Scientist: The target is the conjugal transfer protein TraD from Chlamydiia, possibly just one domain of it: MNQSLEEEKKKLELKKSRLDAKEKKLKEKERKIRTRRLIELGGLVAKSGIEDLNNNELLGALLEIHEARKDEAKVKKWKEKGAKAFEKEHEEKGEALVVTFDEEPERDIKSQLRDLGFSWNRFRKEWYGYGKEEEIKKMFSNAKIEKVE

The starting design is a 93-residue minibinder: SEEEEKRVLVAKQRKALAKLKKHYKKIEKLLEEKKGEDTGEQEDFFKDLKFFMIYLNVAILVSQILTPKQLQEVLEKAEDVIEDSEEVIGELQ

A model of the two together, with the target as the first chain:
């Protein structure tokens, strides 16, 4: 050993501190991802228009879905109908895109993104929206643009 | 009993939803007061909060078909969103 016990102990404490910080960040990220999924589920309810039902009507409809889910053929048809609806949305709106910047963009850039229908996701620190990837890349050449999925 | 455990969890979920509704109204008011300022990121959260409250209402309505573990998970998510809404309120004040 070319190091004192005191120096070795300090290195271990620093390493532990770094691991603790990394674990905390990972737990926070997992929490934020799960919350996003629930927000998306609420959005599906709103998109279907069923949020306008009163509580009795909504509960009744959901209980019918719960019972009907036992029929595997019906569930398969639901999946196919949903997939078709999502595919049609892609044809009309373009692709789901994520836009990220190395540093917080200027107010003008944020306004342009919002005008194009992109929204800030405070959990993932990214702009989410729909559009044609090549067009968005040309408009925001200093940003990273990725397709979702 | 499992039924009593579920009843307690659902009651906590209803309280969380009520608190989120209060935060929603407060954020709405603060955003209106700051009209014309750079609050777009808080406005984006405001939309997300509405969708989450719709989800939570649905989860409460169907609580009878959920397990206590699932109900606890819903409650934990609602508490996370309450914390996020408090952060946004602080940013706007």
């Amino acid at each position: 050993m070319n190091q004192s016990l005191e120096e070795e102990k300090k290195k271990l404490e620093l390493k532990k501190s770094r691991l603790d910080a990394k674990e905390k960040k990972l737990k926070e990220k997992e929490r934020k991802i799960r919350t996003r999924r629930l927000i998306e589920l609420g959005g599906l309810v709103a998109k279907s228009g069923i949020e306008d039902l009163n509580n009795n009507e909504l509960l009744g409809a959901l209980l019918e879905i719960h019972e009907a889910r036992k029929d595997e053929a019906k569930v398969k048809k639901w999946k196919e109908k949903g997939a078709k609806a999502f595919e049609k949305e892609h044809e009309e709106k373009g692709e789901a895109l994520v836009v990220t910047f190395d540093e917080e963009p200027e107010r003008d850039i944020k306004s342009q993104l919002r005008d194009l229908g992109f929204s800030w996701n405070r959990f993932r620190k990214e702009w989410y929206g729909y559009g044609k990837e090549e067009e968005i890349k040309k408009m925001f050449s200093n940003a990273k643009i990725e397709k979702v999925e | 009993s499992e039924e009593e455990e579920k009843r307690v969890l659902v009651a906590k979920q209803r309280k969380a939803l009520a608190k989120l509704k209060k935060h929603y109204k407060k954020i709405e008011k603060l955003l209106e007061e700051k009209k014309g300022e750079d609050t777009g990121e808080q406005e984006d959260f405001f939309k997300d909060l509405k969708f989450f409250m719709i989800y939570l209402n649905v989860a409460i309505l169907v609580s009878q078909i959920l397990t206590p573990k699932q109900l606890q998970e819903v409650l934990e998510k609602a508490e996370d969103v309450i914390e996020d809404s408090e952060e946004v309120i602080g940013e706007l004040q």

What is the site like?

Colleague: A hydrophobic helical surface, including target L38, I39, L41 and L62, lies beside basic residues and the aromatics W120 and F123. Binder helices 2 and 3 cover most of it. Every structure and outcome here is computed, with no lab measurement. Each variant is compared with the parent, the best design so far.

Scientist: I only want variants that improve binding. Does E37G/Y55F qualify?

Colleague: It qualifies; predicted binding rises, and it becomes the parent. F55 in helix 2 keeps tyrosine's packing against target L38 and L41, while loop position 37 stops grazing target R107. Shedding a hydroxyl may suit those leucines, but either mutation could be responsible.

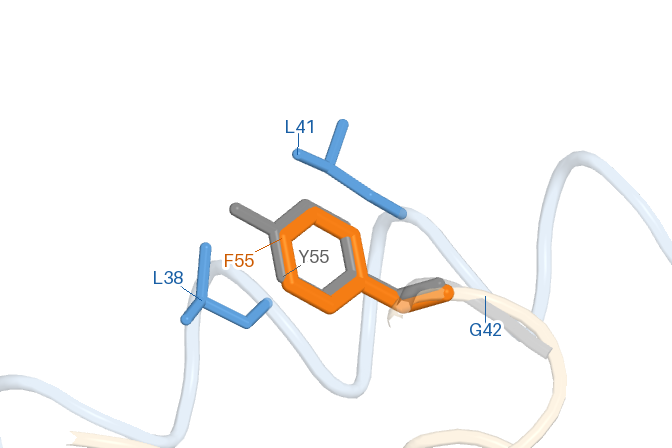
Y55F beside target L38, L41 and G42, with the old side chain gray, the new one orange and target residues blue. These views use one predicted model apiece and draw its polar contacts as dashes; the description keeps to bonds found in a majority of the models.

Scientist: Does F52P/E83D gain or lose affinity?

Colleague: It loses predicted affinity, and no reliable pose emerges. F52 rests on target L38 and I39, whereas E83 has no lasting contact. Proline probably removes that packing and disturbs helix 2.

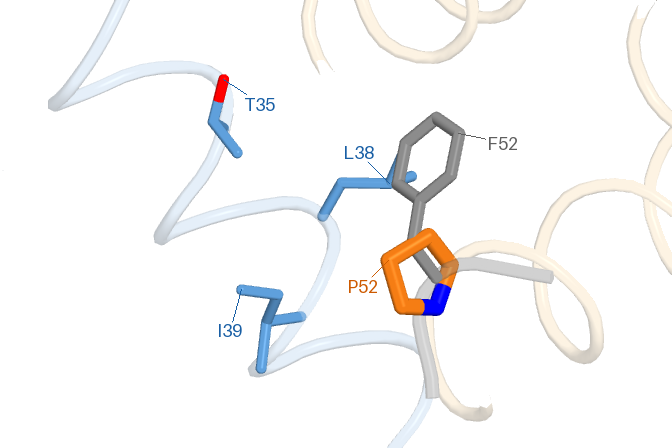
F52P beside target T35, L38 and I39.

Scientist: Is F55H/E91N neutral for binding?

Colleague: No, it's predicted to be highly detrimental, leaving the pose uncertain. Polar histidine may suit target L38 and L41 poorly, and asparagine cannot keep E91's salt bridge from helix 3 to target R122.

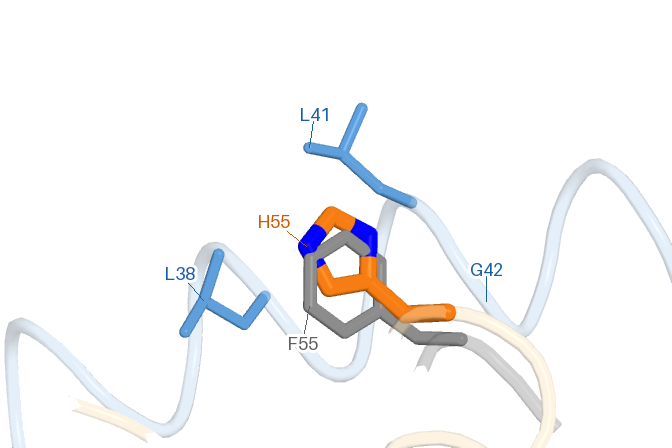
F55H beside target L38, L41 and G42.

Scientist: Does F52M/D84N make a better binder?

Colleague: No, a worse one in the prediction, with no settled placement. Flexible methionine may cover target L38 and I39 less well than a ring. In helix 3, asparagine also removes the charge that pairs D84 with target R31.

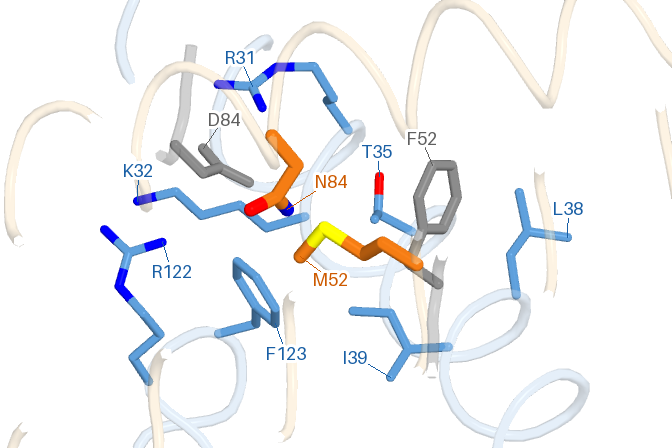
D84N and F52M among target R31, L38, I39 and F123.

Scientist: Would E41L/V58M outcompete the parent?

Colleague: No, it would be expected to lose. In helix 2, E41 pairs with target K110 and touches W120, while V58 meets target V45. Lost charge or added bulk could matter, but the new contacts are too uncertain to tell.

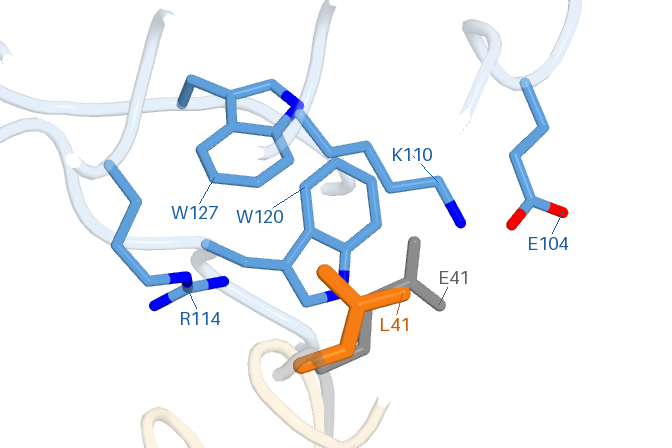
E41L near target E104, K110 and W120.

Scientist: Is D48E/V62N an upgrade?

Colleague: No, it's a large predicted downgrade, without a dependable pose. Along helix 2, D48 lies against target I39 and V62 against target L62. Polar asparagine plausibly suits that leucine poorly, though the longer glutamate may contribute.

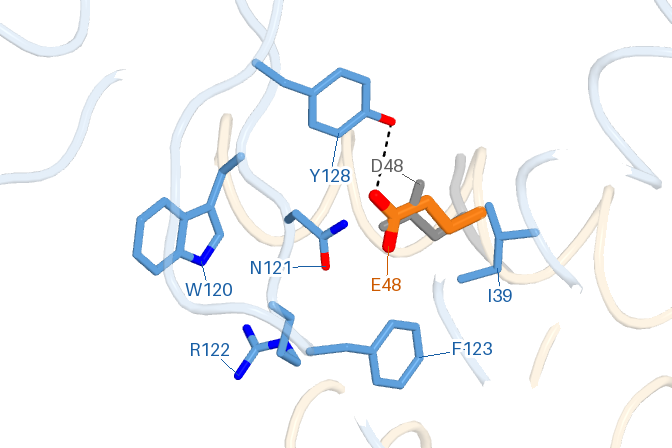
D48E near target I39, W120, R122 and F123.

Scientist: Does G40E/E41Q qualify as an improvement?

Colleague: It doesn't; computed binding falls, and the placement becomes unclear. G40 just brushes target R114, so a side chain might crowd that spot, while glutamine gives up the salt bridge to target K110.

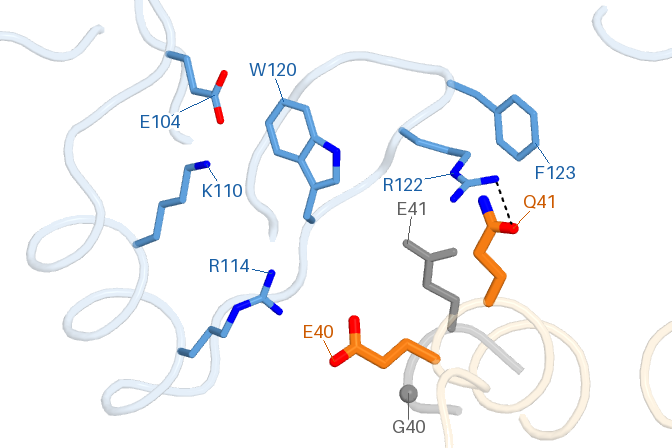
G40E and E41Q near target E104, K110, R114 and W120.

Scientist: Does F55L gain or lose affinity?

Colleague: It loses modelled affinity and has no trustworthy pose. Leucine is still hydrophobic, so I infer that target L38 and L41 favor phenylalanine's size or flat shape.

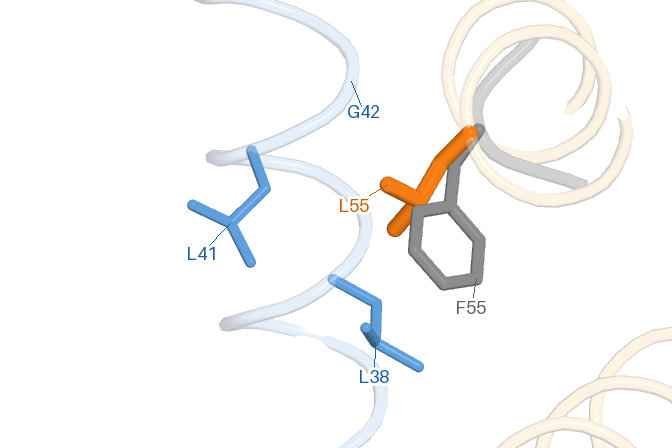
F55L beside target L38, L41 and G42.

Scientist: Is E41I/E91Y a neutral change?

Colleague: No, it's predicted to be detrimental. Neither replacement can keep the salt bridges to target K110 and R122. That may be the cost, though the variant cannot be placed with confidence.

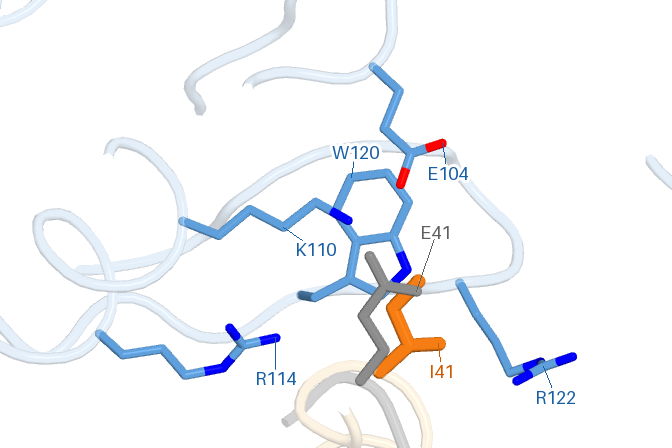
E41I, laid onto the parent's pose, near target E104, K110 and W120.

Scientist: Does D38E/F51I make this a better binder?

Colleague: No, it's modelled as worse. In helix 2, F51 spans target I39, G42, G43 and A46; isoleucine reaches only I39 and G42, and binder I54 loses target G42. The reduced packing may outweigh new salt bridges from E38 to target R107 and E83 to target R31.

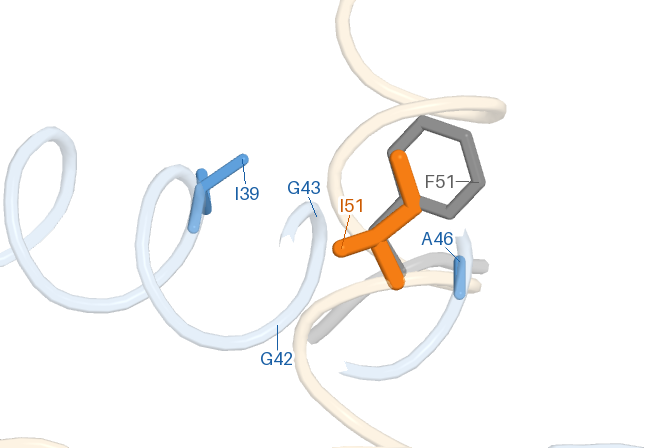
F51I against target I39, G42, G43 and A46.

Scientist: Would K77S outcompete the parent?

Colleague: Yes, by a wide predicted margin, and it's carried forward. K77 in helix 3 puts positive charge beside target R34. Serine instead hydrogen-bonds to target T35, while binder E76 pairs with target R34 and binder D38 with target R107. Relief of repulsion probably helps.

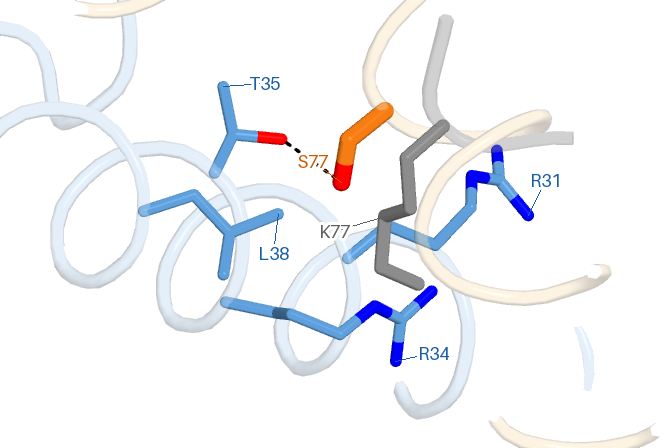
K77S among target R31, R34, T35 and L38.

Scientist: Is F51N/D84A an upgrade?

Colleague: Yes, a predicted upgrade, and the new parent. N51 retains target I39, G42 and G43 but loses A46. A84 still touches target F123, and binder D80 gains a salt bridge to target K32. Alanine may suit the aromatic neighbor better than aspartate, but neither mutation is isolated.

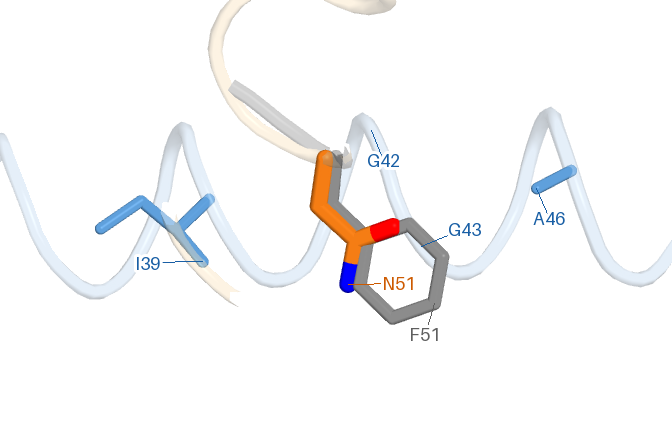
F51N against target I39, G42, G43 and A46.

Scientist: Does D38S/V81A make the cut?

Colleague: It doesn't; predicted binding drops. Serine loses the loop's salt bridge to target R107, and alanine in helix 3 hardly reaches target F123, which valine packs against. Either loss could explain it.

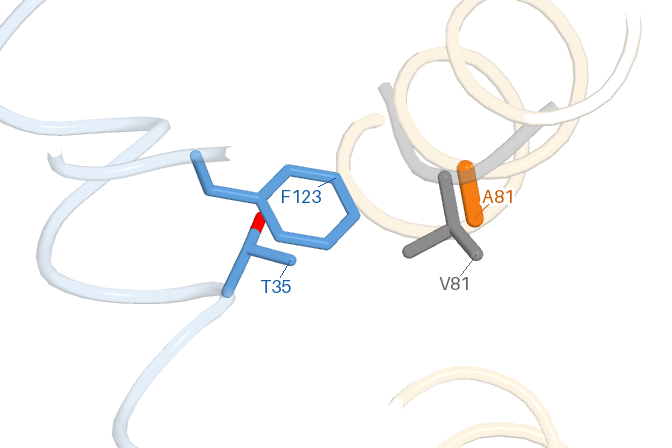
V81A beside target T35 and F123.

Scientist: Does I54L/D80P gain or lose affinity?

Colleague: It loses a great deal of predicted affinity. Proline touches target R31, T35 and F123, but forfeits salt bridges to target R31 and K32 and may distort helix 3. Position 54 also shifts from target G42 toward A46.

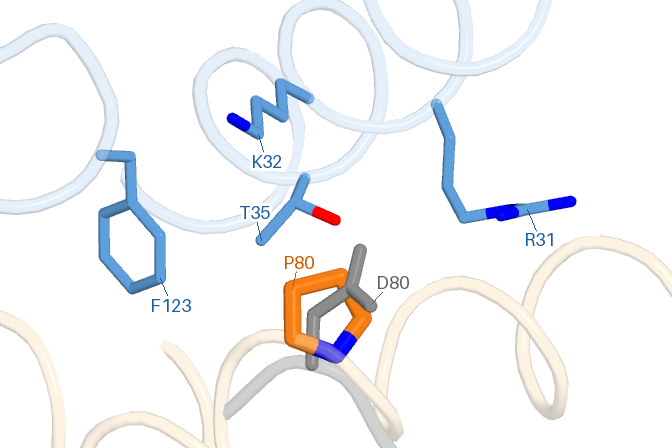
D80P among target R31, K32, T35 and F123.

Scientist: Is D44Y/V62G neutral?

Colleague: No, it's computed to be detrimental. In helix 2, tyrosine loses D44's salt bridge to target R114 and hydrogen-bonds to the target backbone at F118 instead of W120. Glycine leaves only a glancing contact with target L59 and L62. Both could hurt.

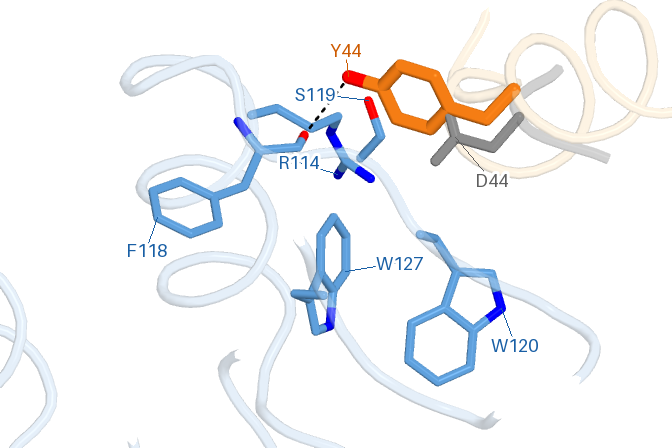
D44Y near target R114, F118, S119 and W120.

Scientist: Does E41Y make a better binder?

Colleague: No, predicted binding is about the same, so the parent stays. Tyrosine replaces a like-charge approach to target E104 with a hydrogen bond and reaches target W127. However, salt bridges to target K110, R107 and K32 disappear, so gains and losses may cancel.

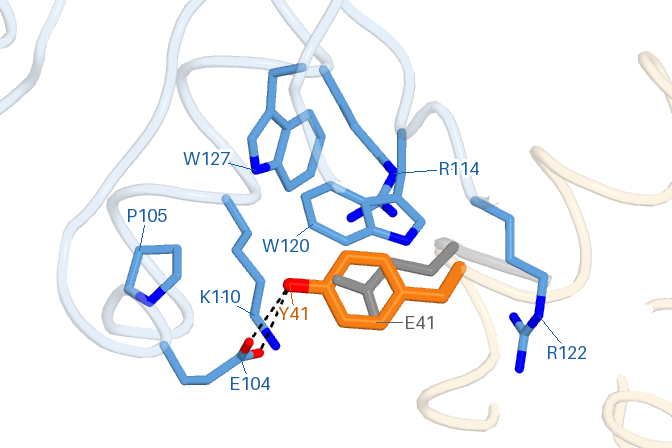
E41Y near target E104, K110, W120 and W127.

Scientist: Would D44F outcompete the parent?

Colleague: No, it's predicted to lose. Phenylalanine adds packing against target W127 but sacrifices the salt bridge to target R114 and the hydrogen bond to target W120's backbone. Those polar contacts appear more valuable than bulk.

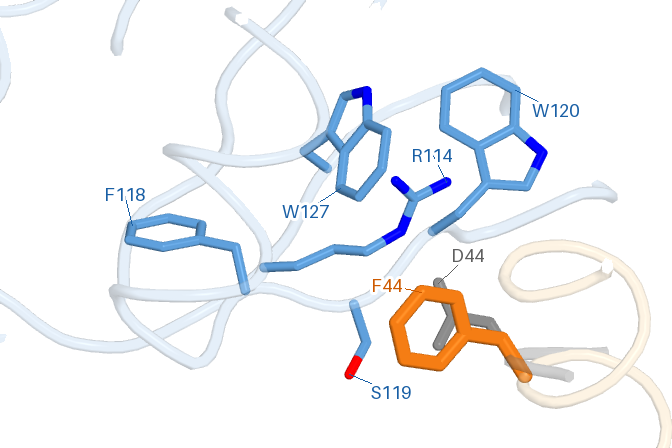
D44F near target R114, S119, W120 and W127.

Scientist: Which design is best overall?

Colleague: The one carrying E37G/F51N/Y55F/K77S/D84A. Its modelled interface is confident, and it's predicted to bind far better than the start: SEEEEKRVLVAKQRKALAKLKKHYKKIEKLLEEKKGGDTGEQEDFFKDLKNFMIFLNVAILVSQILTPKQLQEVLESAEDVIEASEEVIGELQ

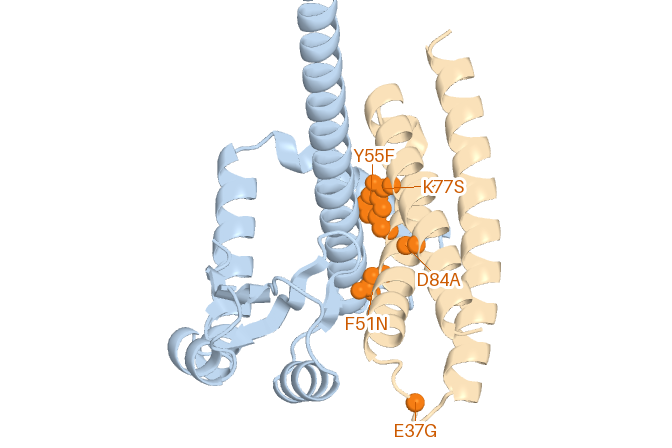
The final complex, with the target pale blue, the binder pale orange and side chains that differ from the start as orange spheres.

Scientist: What does this target want from a binder?

Colleague: The predictions favor a hydrophobic face on helix 2, with F52 and F55 against target L38, I39 and L41, and V62 against target L62. Position 51 needn't be aromatic. On helix 3, they favor compact nonpolar V81 and A84 at target F123, and small, neutral S77 beside target R34 and T35.

Around that packing, they favor acids facing the target's bases: D44 with R114 most clearly and, judging from paired mutations, D38 with R107, D80 with R31 and K32, and E91 with R122. Binder position 41 accepts glutamate or tyrosine.

They disfavor lysine at 77, aromatics at 44 and leucine at 55. Paired mutations also argue against histidine at 55, asparagine or glycine at 62, and proline within the contacting helices.